Student: The target is a pentatricopeptide repeat-containing protein from Acereae, with this sequence: MESLNVEPNEITLVHVLVACARSRDLGIALVDMYAKSGDAESARKVFSDLKTKDIMAWTSMIIGLAMHGHGEEALSTFKRMQEDASVSPDPITYIGVLCACSHVGLVEVLRRVKDTSLR

The starting minibinder is: SEKKDELLKYLKSMHKIIIKGLKIVAEKIEDPEEKKSGVEILKSEEEENIEELLEAAEELEEEDRKEVKKEIEIVKKELKKKFKEVQ

Here is the predicted structure of the unmutated complex.
Amino acid sequence: MESLNVEPNEITLVHVLVACARSRDLGIALVDMYAKSGDAESARKVFSDLKTKDIMAWTSMIIGLAMHGHGEEALSTFKRMQEDASVSPDPITYIGVLCACSHVGLVEVLRRVKDTSLR
Amino acid sequence: SEKKDELLKYLKSMHKIIIKGLKIVAEKIEDPEEKKSGVEILKSEEEENIEELLEAAEELEEEDRKEVKKEIEIVKKELKKKFKEVQ
């Protein structure tokens, strides 16, 4: 419960099998799983290897990045999604974008508050 | 202080962002499970940002810290009502 570094054979295999049974594409399910767990590096790797990125893959990346401290990357990912003519953002995508905007603003405010040049 | 003003400015921005998100949920999402997901994302966003603001406020002088905490509670109350209206 406290650690995301559980043994890969035990829990990861079960999650992969359930995702395969409920998803059309194992890669998309893995992106969603890694993004929701905050493992941005693994999510990026799987996402970059997808040949076809559907709306779920894009939205999972954007939300996962936004919710785990990668707000600017989430916004860049959204820009790339908008450039892909085969997909259109849906309402959940835009909620993720709003969260990314909030996190970018938060990081900037916290950095300024720690700056000794402010009174 | 400038630090207080920066935190309050962000709080207002966060408040507006959450309201915009809830409007999207209410007006653009029909599926109940998708609505629930959108609400959960926005609640998590609010909780995380407020936690960070409270931590940053601890570095302020007492008078400024009290003002920031007071404004945070006002926003939390207002958002709690808005979350109920959507659910």

Tutor: Every structure and outcome here is a computed prediction, with no experiment to confirm it.

Student: What does the first trial, M14F in the binder's first helix, do?

Tutor: The modelled interaction gets stronger. Methionine and phenylalanine both only graze the target's S102, but binder I17 gains a contact with target C101, so the ring may help indirectly by adjusting nearby packing. This design becomes the parent, the best so far, on which the next trial builds.

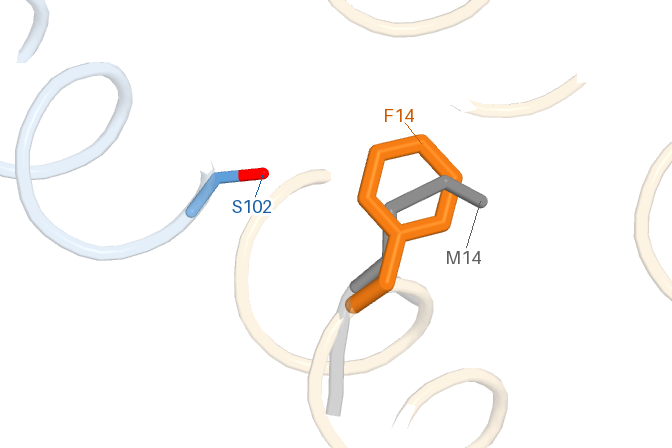
M14F beside target S102, with the old side chain gray, the new one orange and the target's residues blue. These views use one predicted model apiece and draw its polar contacts as dashes; a bond that most other predictions lack is treated as absent in the text.

Student: And E45K, in the second helix?

Tutor: It weakens the modelled interaction and is dropped. Glutamate hydrogen-bonds to the target's S102 and H103. Lysine keeps the bond to H103 and the packing against C99 and H103, but loses S102, which may explain the cost in this parent.

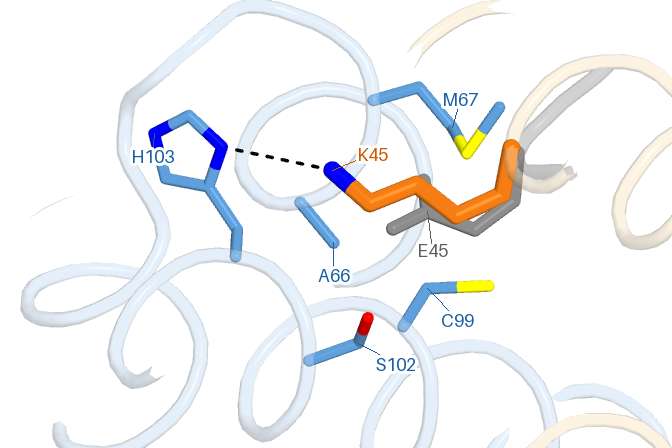
E45K with target A66, M67, C99, S102 and H103.

Student: What about E2L with Y10V, both in the first helix?

Tutor: The modelled interaction gets weaker, so the parent stays. Binder E2 rests on target L118 and hydrogen-bonds to the backbone of R119, while leucine finds no lasting partner. Valine at 10 still meets target L106 and V109, but loses the tyrosine's contact with G105 and its hydrogen bonds to S102. Either substitution could be responsible.

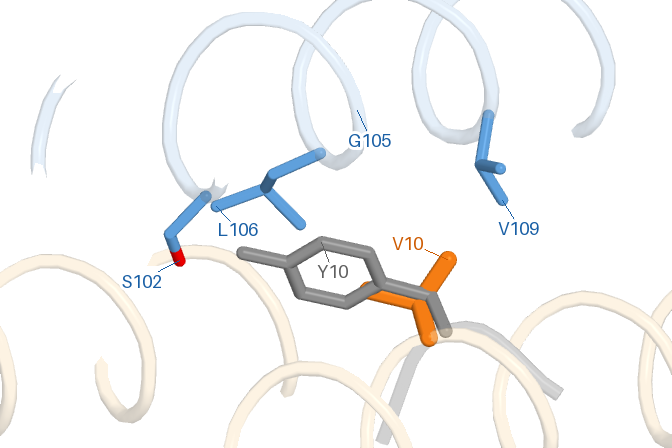
Y10V with target S102, G105, L106 and V109.

Student: How does L53F in the second helix fare?

Tutor: It leaves the modelled interaction much weaker and is discarded. Both side chains merely brush target L106. Binder Y10 gains packing on target S102 and binder I17 loses target C101, but these small shifts hardly explain so large a drop.

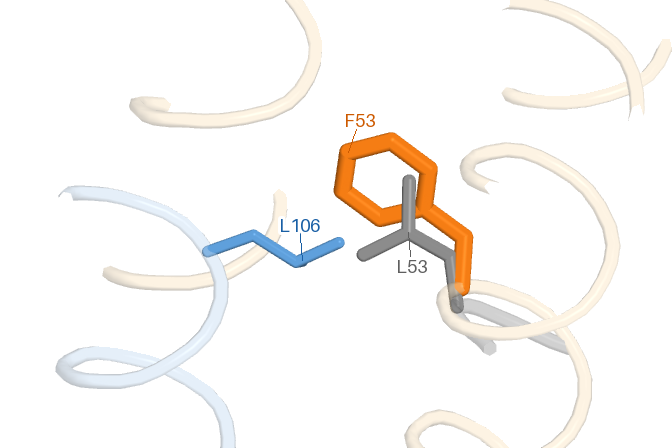
L53F beside target L106.

Student: Suppose each helix gets a substitution, K20F and L42Q.

Tutor: Then the modelled interaction is far weaker, and neither is kept. In the parent, K20 lies against target L98 and L42 against target I95. The variant cannot be placed reliably, so its contacts are unknown. A polar glutamine may suit that hydrophobic surface poorly, though the trial cannot separate it from the new ring.

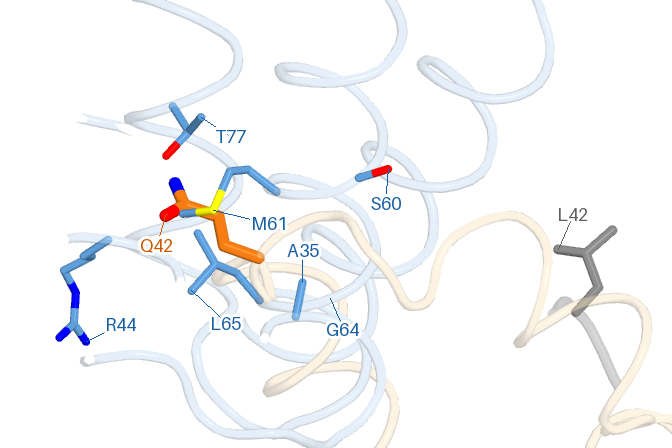
L42Q, with the variant laid onto the parent's pose, and target residues including S60, M61, G64 and L65.

Student: What if L53F comes with E48T, on the same helix?

Tutor: The modelled interaction is weaker than the parent's, so both are left behind. Binder E48 skims target M67 and H103, threonine skims only H103, and F53 has no stable contact. Binder E59 gains target K114, but binder L7 and I17 lose target V113 and C101 respectively. That lost hydrophobic packing may contribute.

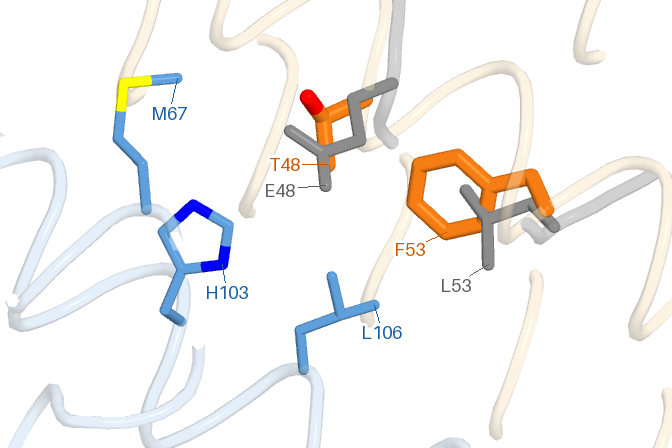
E48T and L53F with target M67, H103 and L106.

Student: And E2Y together with N49F?

Tutor: The modelled interaction weakens sharply, and the parent stands. There, E2 contacts target L118 and R119, and N49 in the second helix hydrogen-bonds to target S102. A phenylalanine side chain cannot make that bond, but the variant has no trustworthy placement, and the cause stays open.

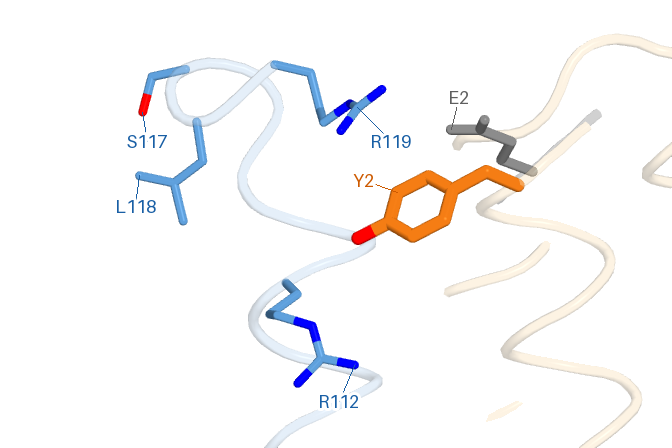
E2Y with target R112, S117, L118 and R119.

Student: What comes of S44M in the second helix?

Tutor: A stronger modelled interaction. The short serine scarcely reaches target M67, whereas methionine packs against it. A longer, flexible, nonpolar side chain plausibly suits this hydrophobic neighbour. S44M joins M14F in the parent.

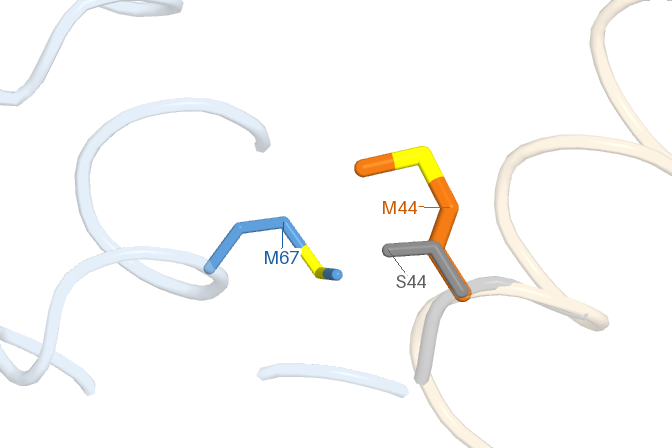
S44M beside target M67.

Student: How about S37Y with E45K, along that same helix?

Tutor: Together they strengthen the modelled interaction, and both enter the parent. Serine 37 has no steady partner, but tyrosine lies against target I63 and I92. Lysine 45 gives up the hydrogen bond to target S102, keeps the one to H103, and packs on M67, C99, S102 and H103. Binder I41 also gains target I63 and M67, while binder I17 loses target C101.

Since E45K alone did harm earlier, it is tempting to credit the tyrosine. But the lysine now has M44 beside it, and S37Y is not tested alone, so the gain belongs to the pair.

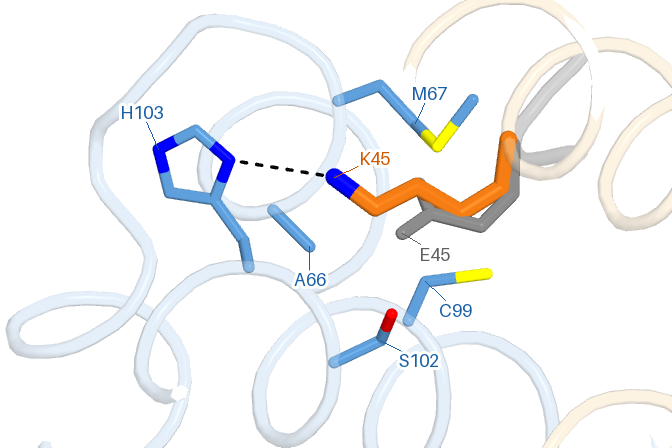
E45K, made alongside S37Y, with target A66, M67, C99, S102 and H103.

Student: What does I41V do, between those positions?

Tutor: The modelled interaction is about the same. Valine is one carbon smaller yet still reaches target I63, M67 and I95, suggesting that either branched side chain serves this patch. Binder E2 adds packing on target R119. The parent keeps isoleucine.

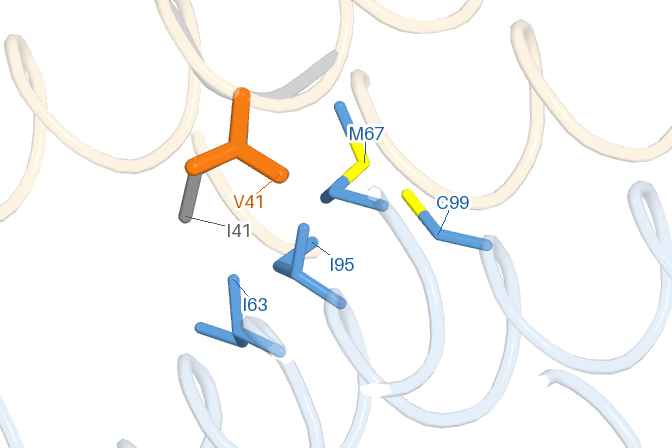
I41V with target I63, M67, I95 and C99.

Student: And E6R, in the first helix?

Tutor: That makes the modelled interaction much weaker, so E6 stays. Glutamate packs against target R112 and forms a salt bridge with it. Arginine holds no steady contact, probably because attraction gives way to repulsion between positive charges. Nearby, binder E2 and K3 both lose their packing on target L118.

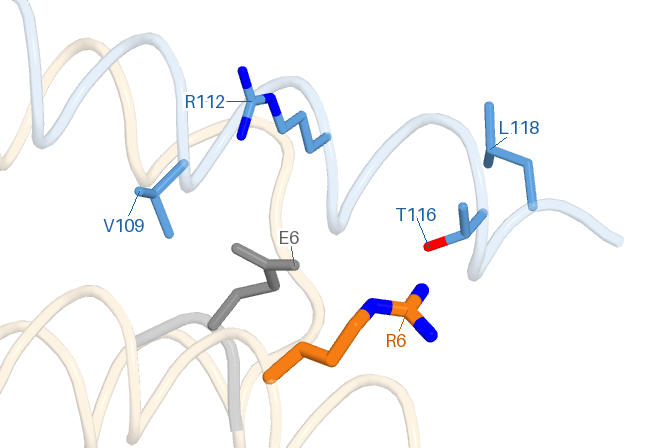
E6R with target V109, R112, T116 and L118.

Student: What happens with K3L and Y10W on that helix?

Tutor: The modelled interaction gets far weaker, and the pair is dropped. Binder K3 hydrogen-bonds to the backbone of target V113 and packs on V113, L118 and R119, whereas leucine meets only T116. Tryptophan retains target V109 but loses G105, L106 and the hydrogen bonds to S102. The whole binder shifts as well. Both trials that replace Y10 lose those bonds, which hints that they matter, though each includes another substitution.

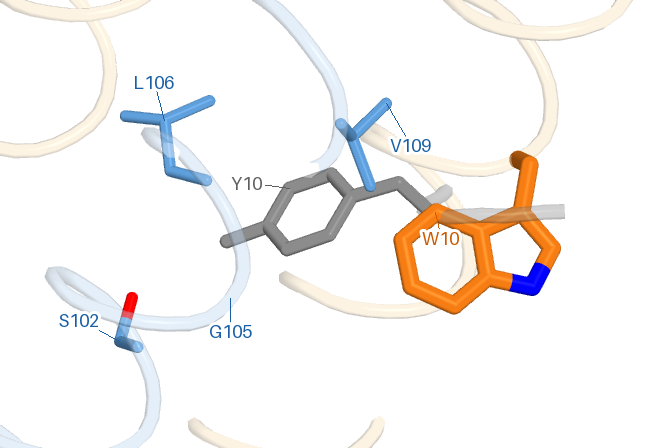
Y10W with target S102, G105, L106 and V109.

Student: What about E59A in the second helix?

Tutor: It greatly weakens the modelled interaction and is not kept. Glutamate makes only glancing contact with target V113 and K114, yet the alanine variant has no dependable placement. Attraction to K114 could play a part, but the contacts do not explain the size of the effect.

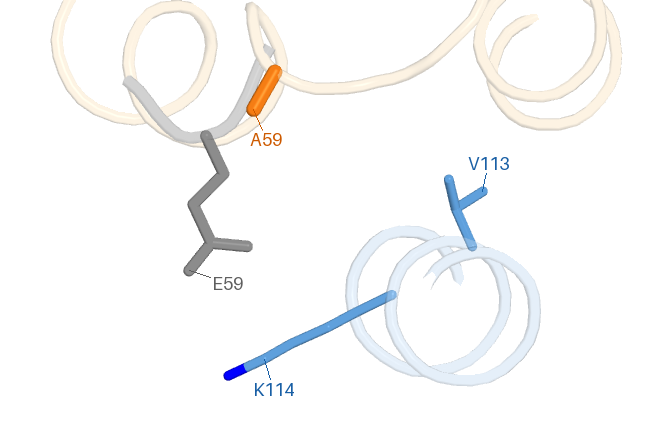
E59A with target V113 and K114.

Student: How does N49E turn out?

Tutor: The modelled interaction hardly changes, and N49 remains. Glutamate preserves the hydrogen bond to target S102, adds packing on S102 and L106, and bonds to the backbone of H103. Meanwhile binder K45 trades its bond to target H103 for one to the backbone of A66 and stops packing on S102. The gains and losses may cancel.

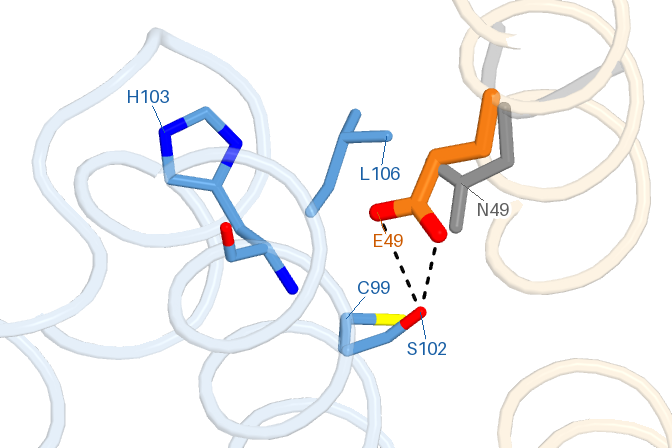
N49E with target C99, S102, H103 and L106.

Student: And I24L in the first helix?

Tutor: The modelled interaction holds roughly level. Both isomers touch target P91, and leucine exchanges I95 for Y94, apparently one hydrophobic contact for a comparable one. The parent retains I24.

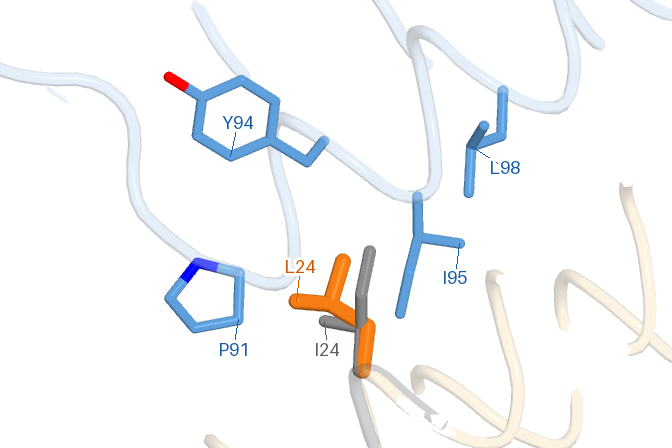
I24L with target P91, Y94, I95 and L98.

Student: What about K28L and E34A, on either side of the loop between the helices?

Tutor: The modelled interaction becomes much weaker, and neither is adopted. Binder K28 rests on target P91, and binder E34 sits near target D90, which is also negative. Removing that like charge might seem helpful, but the variant cannot be positioned with confidence, so neither the cause nor each substitution's share is clear.

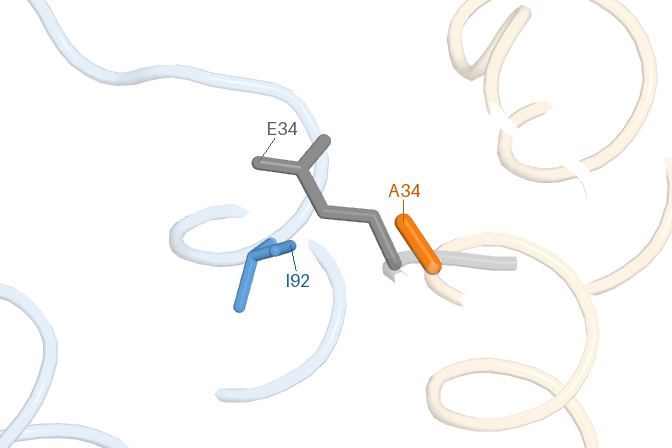
E34A beside target I92.

Student: Which design is best overall?

Tutor: The one carrying M14F, S37Y, S44M and E45K, whose modelled interaction is far stronger than the starting design's: SEKKDELLKYLKSFHKIIIKGLKIVAEKIEDPEEKKYGVEILKMKEEENIEELLEAAEELEEEDRKEVKKEIEIVKKELKKKFKEVQ

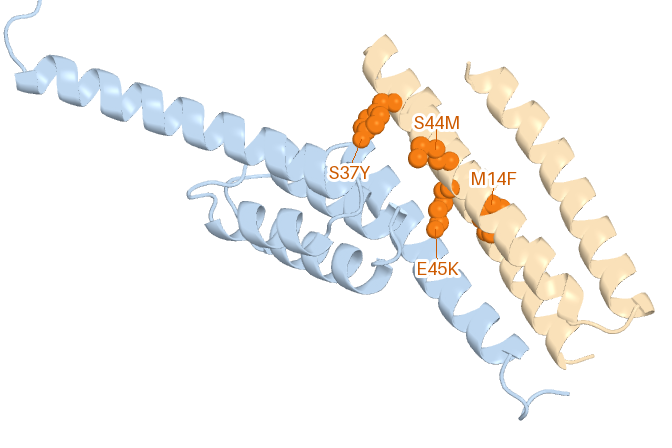
The final complex, with the target pale blue, the binder pale orange and the side chains that differ from the start as orange spheres.

Student: So what does this target want from a binder?

Tutor: The predictions favor hydrophobic packing around a few polar anchors. Binder Y37, I41, L42 and M44 cover target I63, M67, I92 and I95 with aromatic or nonpolar side chains, while binder I17, I24 and I29 extend the cover to target L98 and P91. Valine is tolerated at 41 and leucine at 24.

Around target S102 and H103, they favor side chains that can hydrogen-bond: tyrosine at binder position 10, asparagine or glutamate at 49, and lysine at 45 in the company of Y37 and M44. Farther along, they favor an acidic residue at binder position 6 facing target R112, with binder K3 and L7 against target V113.

They argue against a positive charge at 6, phenylalanine at 53 and alanine at 59, even though the latter two positions scarcely touch the target. Paired substitutions that remove binder E2, K3 or Y10, or replace K20 with L42 or K28 with E34 together, are also best avoided.